# Designing a nanobody against a bacterial hydroxylase domain

The target is a bacterial aspartyl/asparaginyl/proline hydroxylase domain-containing protein: MSFLSAFAEEQGGELSRAKLVSLPPGHRVYPHIDRGEYYALRNRYHLVLQAGAGSWLKTADETVHMQEGELWWFDNKSIHEAFNGTDTDRIHFIFDLKPGATND

The starting nanobody, numbered sequentially along its chain, is: QVQLVESGGGSVQAGGSLRLSCAASGRTVSDISMAWFRQAPGKERENVAVILPYLGITYYAESVKGRFTISRDNAKNTVYLQMNSLKPEDTAVYYCAASVSRSIEIQDLNDYDYWGQGTQVTVSS

This is the structural model for those sequences.
């Protein structure tokens, strides 16, 4: 059983969109929210494939350093931003789970 | 430049198994996105499975979940597709594909830049 299938089953969710995303050295994702029905119905997860110290995510409540090998969830329906202050690409595998019988 | 060479295709009875191989050169398979796509007669090419760089996270089309397994052997720079419990509807030309881009939609054939020649898989009822 693959990681994605096992995790989706554990969370009671259905896998939706999945993508590999790179943020180059010195680049940022400016403050925004993920708008629309697709995102409103789904939880977005980040599995960190490559990230150096100095790469951070800022949400309304906190700034965090997401490290290689960590699986993160954060509220992408609230304002958030990111910066890669390192010399290497930040590479995340991003996937969305639609919760089962819930209205989330 | 990436070169991909598939092998392992053939004919098999329904319920059988086959393993496809994709030997890669030009790039290390663990540093790029690797995928299998297939195209049945009269149909569009569709994603079957993906293996991502680094940690090797895998993704499968719903139609093959639990039956097919994508894997890689970094020492041989080769990606495999183990196909079990084969059905007549799995009959297609299977293609190995690679993307060197660090930002792709992993199921989108247009995001893959390098392709093998294809290998035929035929499943008899």
């Amino acid at each position: 059983m693959s990681f994605l299938s096992a995790f989706a089953e554990e969370q009671g969710g259905e896998l939706s969109r999945a993508k590999l995303v790179s943020l180059p050295p010195g680049h940022r994702v400016y403050p925004h929210i993920d708008r629309g029905e697709y995102y409103a119905l789904r939880n977005r997860y980040h599995l960190v494939l490559q990230a150096g110290a100095g790469s951070w995510l800022k949400t309304a409540d906190e700034t965090v350093h997401m490290q290689e090998g960590e699986l993160w969830w954060f509220d992408n329906k609230s304002i958030h931003e990111a910066f890669n202050g390192t010399d290497t690409d930040r590479i995340h595998f991003i996937f969305d789970l639609k919760p089962g019988a819930t209205n989330d | 430049q990436v070169q991909l060479v598939e092998s392992g295709g053939g004919s098999v009875q329904a319920g059988g198994s086959l393993r496809l191989s994709c030997a890669a050169s030009g790039r290390t398979v663990s540093d790029i996105s690797m995928a299998w796509f297939r195209q049945a007669p009269g149909k569009e090419r569709e994603n079957v499975a993906v293996i991502l760089p680094y940690l090797g996270i895998t993704y499968y089309a719903e139609s093959v979940k639990g039956r097919f397994t994508i894997s890689r052997d970094n020492a041989k720079n080769t990606v495999y597709l183990q196909m079990n419990s084969l059905k007549p509807e799995d009959t297609a030309v299977y293609y190995c594909a690679a993307s060197v881009s660090r930002s792709i939609e992993i199921q989108d054939l247009n995001d893959y830049d390098y392709w093998g020649q294809g290998t035929q898989v035929t499943v008899s009822s």

All structures and binding outcomes here are computed, not measured.

## CDR2 and the target's hydrophobic side chains

Binder Y59, in CDR2, rests against L4 in a target helix. Is Y59L predicted to favour binding?

No, it is unfavourable, and the starting design stays. The mutant cannot be placed reliably on the target, perhaps because leucine lacks the reach and flat face of tyrosine.

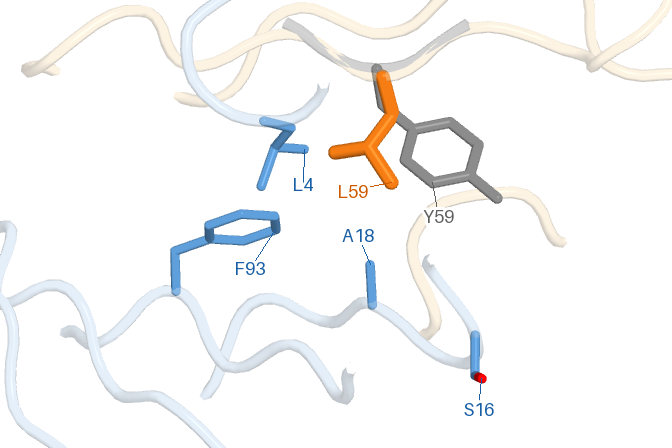
Y59L is overlaid on the earlier pose near target L4, S16, A18 and F93, with the old side chain gray, the new one orange and the target blue. Dashes in these pictures mark polar contacts in a single prediction; some don't hold up in repeat predictions, and the text doesn't count them.

Binder P53, also in CDR2, lies against target L20. Could P53I weaken the interaction?

That is unlikely: predicted binding is far stronger, and this becomes the best design so far. The contacts do not explain the gain, since I53 makes no lasting contact and binder I57 loses target F3.

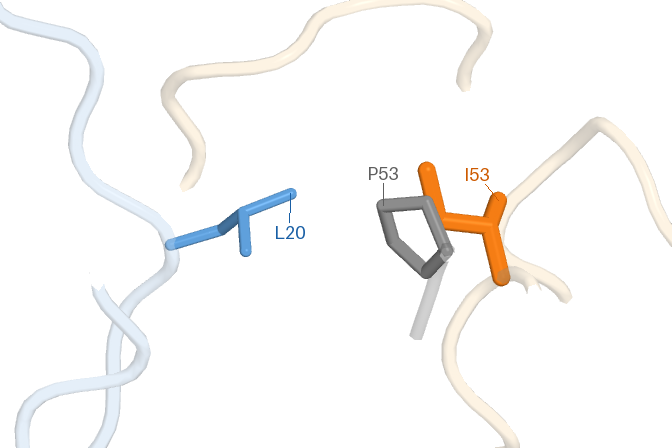
P53I is shown with target L20.

Binder L55 touches target L49, while S103, in CDR3, hydrogen-bonds to the backbone of target S22. Does L55M/S103D strengthen or weaken the modelled complex?

It strengthens it, and both replacements join P53I. M55 still touches L49. D103 keeps the backbone bond, adds another hydrogen bond to S22 and nestles against target V21 and S22. This polar anchoring may help, but neither replacement is tested alone.

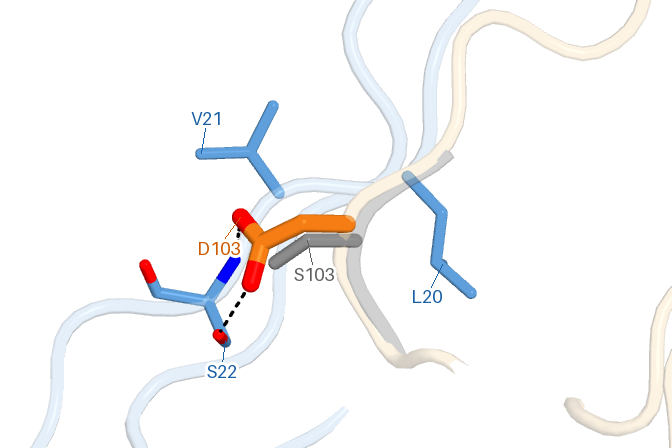
S103D is shown with target L20, V21 and S22.

Binder Y59 now touches both L4 and L15 of the target. Does Y59W show higher predicted affinity than the best design so far?

No, it is lower, so tyrosine stays. W59 keeps L4 but loses L15. With both leucine and tryptophan faring worse, the site seems to suit tyrosine's particular shape.

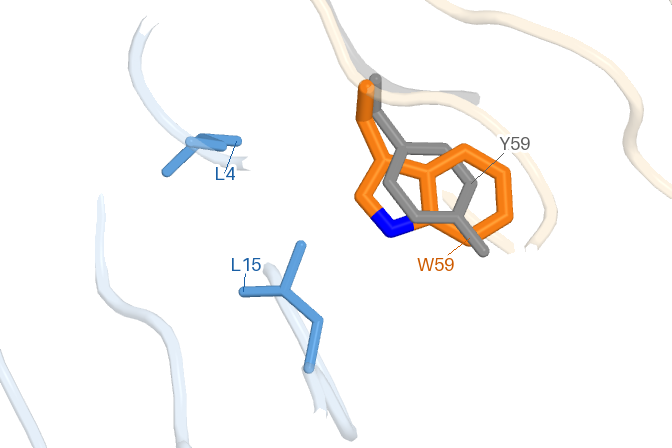
Y59W is shown with target L4 and L15.

## Around the target strand from R17 to L20

Binder E105, in CDR3, leans on target R17. Is E105G expected to help binding?

It is about neutral and is not kept. Glycine makes no persistent contact, and binder D103 loses one hydrogen bond to target S22. The glutamate side chain apparently contributes little.

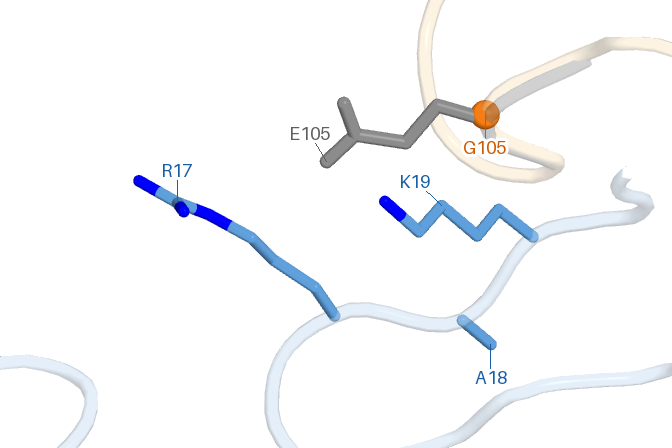
E105G is shown with target R17, A18 and K19.

Binder I53 has no stable partner on the target. Could I53P, which restores the original residue, weaken the interaction?

Probably not: predicted binding improves, making L55M/S103D alone the best design so far. P53 meets target L20 again. Binder M55 gains target G69, I106 gains K19, and R102 adds a backbone bond to V21. Meanwhile, R102 loses its salt bridge to target D89, Y54 loses L20, and D103 loses V21.

Isoleucine wins earlier and proline wins here, so the preference may depend on the residues at 55 and 103.

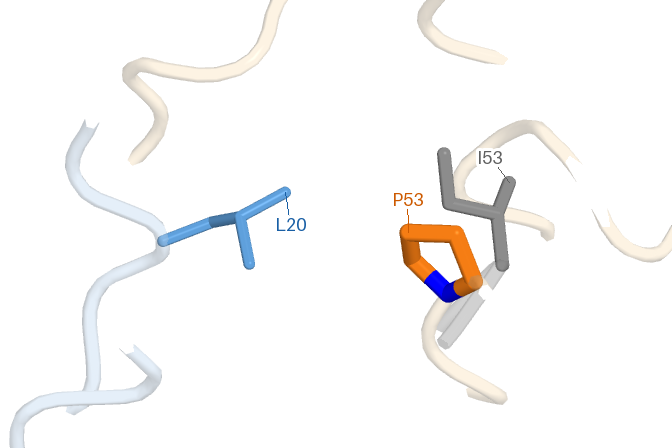
I53P is shown with target L20.

In CDR3, I104 and I106 form backbone hydrogen bonds with target L20 and A18, respectively, and I106 also sits against A18, K19 and F93. Does I104F/I106V strengthen or weaken the predicted complex?

It weakens it greatly and is dropped. Both positions keep their contacts, and F104 adds packing against L20. However, binder R102 loses its backbone bond to V21, and D103 loses a bond to S22. The changed bulk may shift the loop, though this pair cannot show which replacement is responsible.

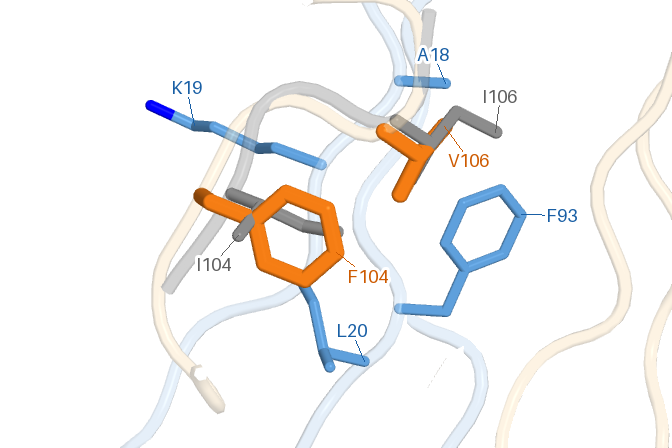
I104F/I106V is shown with target A18, K19, L20 and F93.

Binder Y54, in CDR2, covers target L49 and I91, while E105 touches R17 and hydrogen-bonds to the backbone of A18. Does Y54G/E105D raise predicted affinity?

No, it lowers it, and the pair is set aside. G54 has no consistent contact, and the shorter D105 only grazes target A18 and K19. Since position 105 tolerates glycine, losing the aromatic ring at 54 is the likelier cause, though that is not isolated.

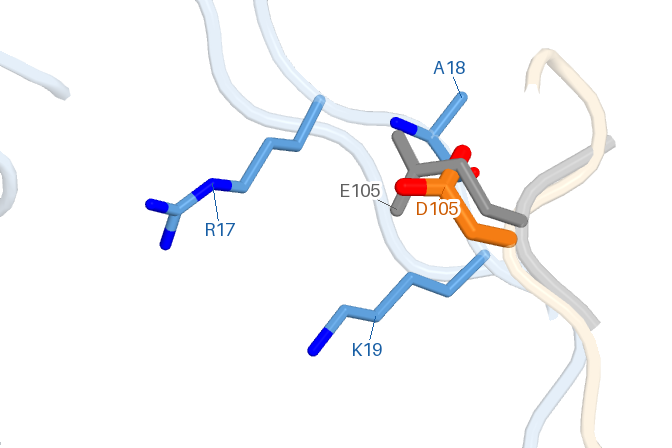
E105D is shown with target R17, A18 and K19.

Binder S101, in CDR3, just brushes target L20, and E105 contacts R17 and A18. Is S101D/E105W a favourable change in the model?

No, it is strongly unfavourable and is discarded. No dependable binding arrangement emerges. A charge beside hydrophobic L20 could be responsible, as could a bulky ring beside the strand.

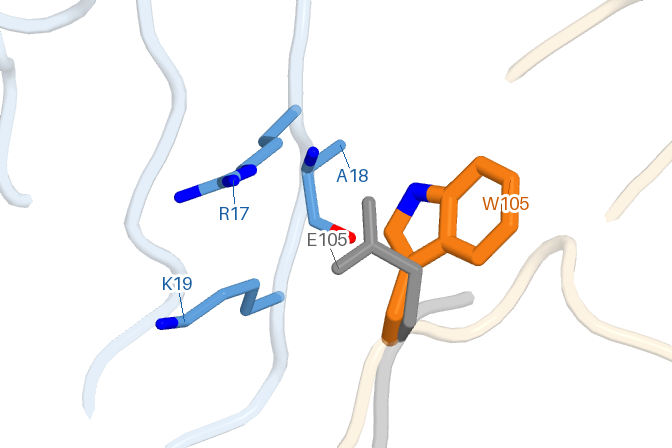
E105W is overlaid on the earlier pose near target R17, A18 and K19.

## CDR3 and the neighbouring CDR2 contacts

Binder R102 pairs its backbone with target V21 and S22 and rests on I91. Could R102L weaken the interaction?

It seems unlikely: predicted binding stays similar, and arginine is retained. L102 preserves all these contacts and also touches S22. Backbone hydrogen bonds need no particular side chain, which may explain why the charge is dispensable.

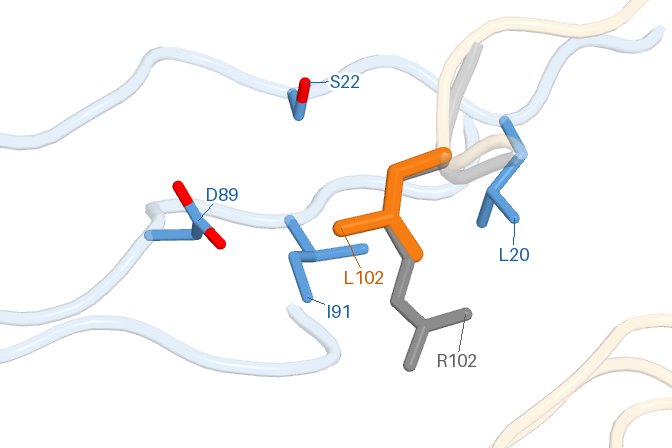
R102L is shown with target L20, S22, D89 and I91.

Binder I104 holds target L20 through a backbone bond. Does I104F alone strengthen or weaken the computed complex?

It weakens it sharply and is not adopted. F104 keeps the bond and packs against L20, while binder D103 again loses a bond to S22. That loss is harmless with E105G, so the contacts do not fully explain the result. The ring may simply fit poorly. I104F is enough to account for the earlier pair's decline, leaving the effect of I106V unknown.

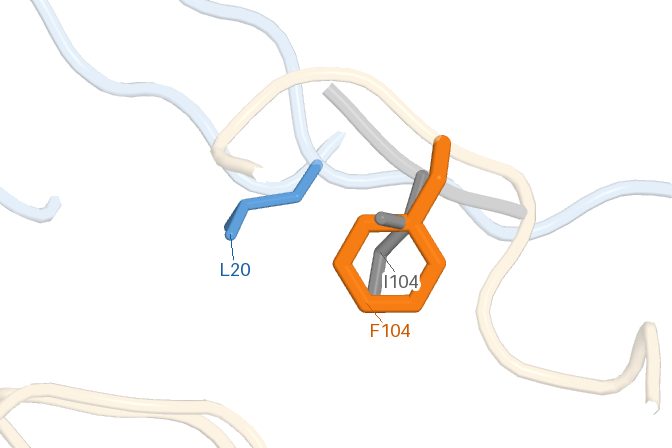
I104F is shown with target L20.

Binder P53 touches target L20, and E105 meets R17 and A18. Does P53E/E105Y enhance predicted affinity?

No, it diminishes it greatly, and neither replacement is kept. The model finds no convincing placement. Glutamate may be ill suited to the nonpolar L20, or an aromatic ring at 105 may crowd the strand.

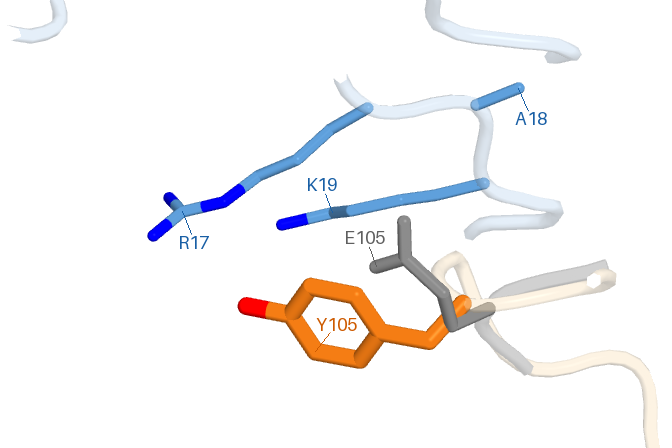
E105Y is overlaid on the earlier pose near target R17, A18 and K19.

Binder M55 spans target L47, L49 and G69, while I106 engages A18, K19 and F93. Is M55V/I106F predicted to be beneficial?

No, it is very unfavourable and is left behind. F106 keeps its contacts, but the short V55 loses its hold. CDR2 rearranges: P53 leaves target L20 and Y54 leaves L49 and I91, while L52 gains L20 and Y59 reaches S16 and A18. Lost reach at 55 or added bulk at 106 could each displace the loop.

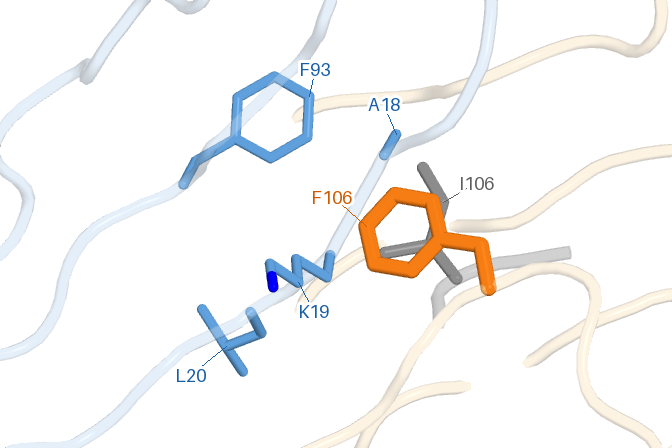
I106F is shown with target A18, K19, L20 and F93.

Binder R102 contacts target V21, S22 and I91, whereas Q107, further along CDR3, only skims S16 and A18. Could R102Q/Q107I weaken binding?

Probably not: the prediction is about level, so the best design so far stands. Q102 keeps both backbone bonds and the I91 contact, and I107 has no regular partner. This again suggests that 102 works mainly through its backbone, with 107 peripheral.

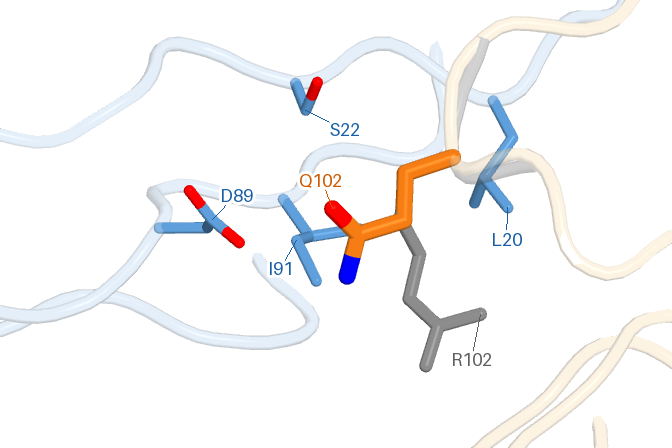
R102Q is shown with target L20, S22, D89 and I91.

Binder I106 bonds to the backbone of target A18 and fits against A18, K19 and F93. Does I106E strengthen or weaken the predicted complex?

It weakens it severely, so isoleucine stays. The mutant has no reliable position on the target. Despite the nearby K19, burying a carboxylate against A18 and F93 probably costs too much, because charged groups prefer water.

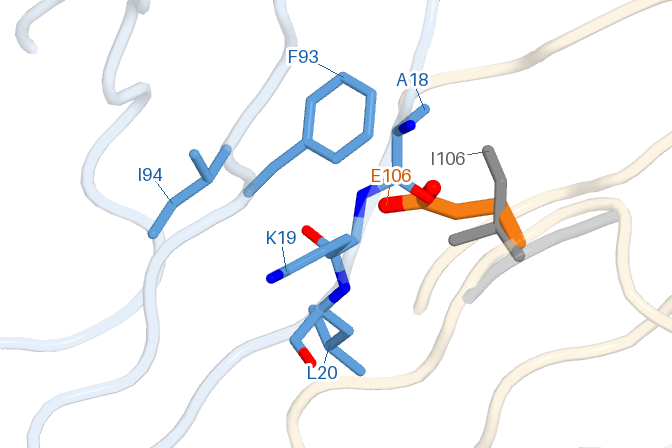
I106E is overlaid on the earlier pose near target A18, K19, L20, F93 and I94.

Binder E105 touches target R17 and hydrogen-bonds to the A18 backbone. Does E105M improve predicted affinity?

No, it is comparable, and glutamate remains. M105 lies along target R17 and K19 without that hydrogen bond. As with glycine, the result suggests that a negative charge is unnecessary here.

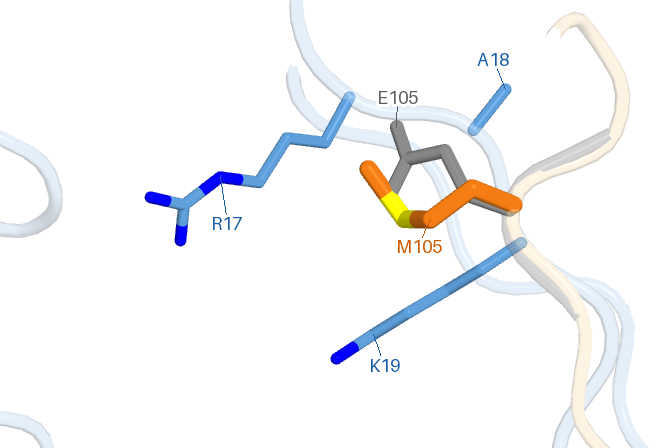
E105M is shown with target R17, A18 and K19.

## The complete interface

Which design is best overall? It is L55M/S103D, predicted to bind far better than the start, with a confidently modelled interface: QVQLVESGGGSVQAGGSLRLSCAASGRTVSDISMAWFRQAPGKERENVAVILPYMGITYYAESVKGRFTISRDNAKNTVYLQMNSLKPEDTAVYYCAASVSRDIEIQDLNDYDYWGQGTQVTVSS

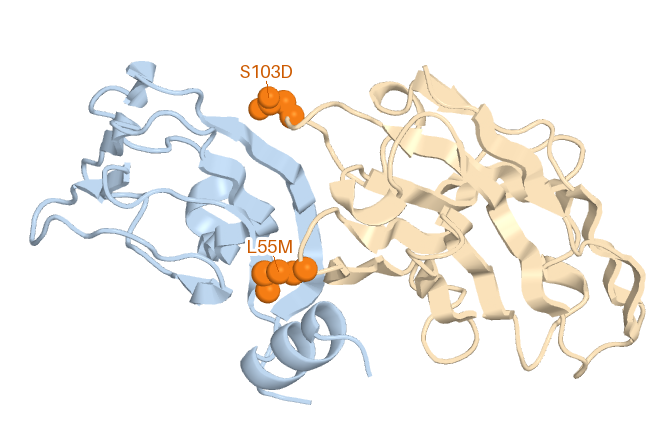
The final complex shows the target in pale blue, the binder in pale orange, and the changed side chains, M55 and D103, as orange spheres.

What does this target want from a binder? The predictions favour a CDR3 whose backbone pairs with the target strand from A18 to S22 through positions 102, 104 and 106. They favour isoleucine at 104 and at 106, where it meets target F93, and aspartate at 103 to bond with S22. Position 102 tolerates leucine or glutamine, and 105 glycine or methionine.

In CDR2, they favour nonpolar and aromatic cover: P53 on target L20, Y54 on L49 and I91, M55 on L47, L49 and G69, L52 and I57 on F93, and Y59 on L4 and L15. The support for M55 and D103 is joint, and the choice at 53 appears to depend on context.

The predictions argue against phenylalanine at 104, glutamate at 106, and leucine or tryptophan at 59. On the weaker evidence of paired replacements, they also discourage shrinking 54 or 55, acidic residues at 53 or 101, and aromatic rings at 105 or 106.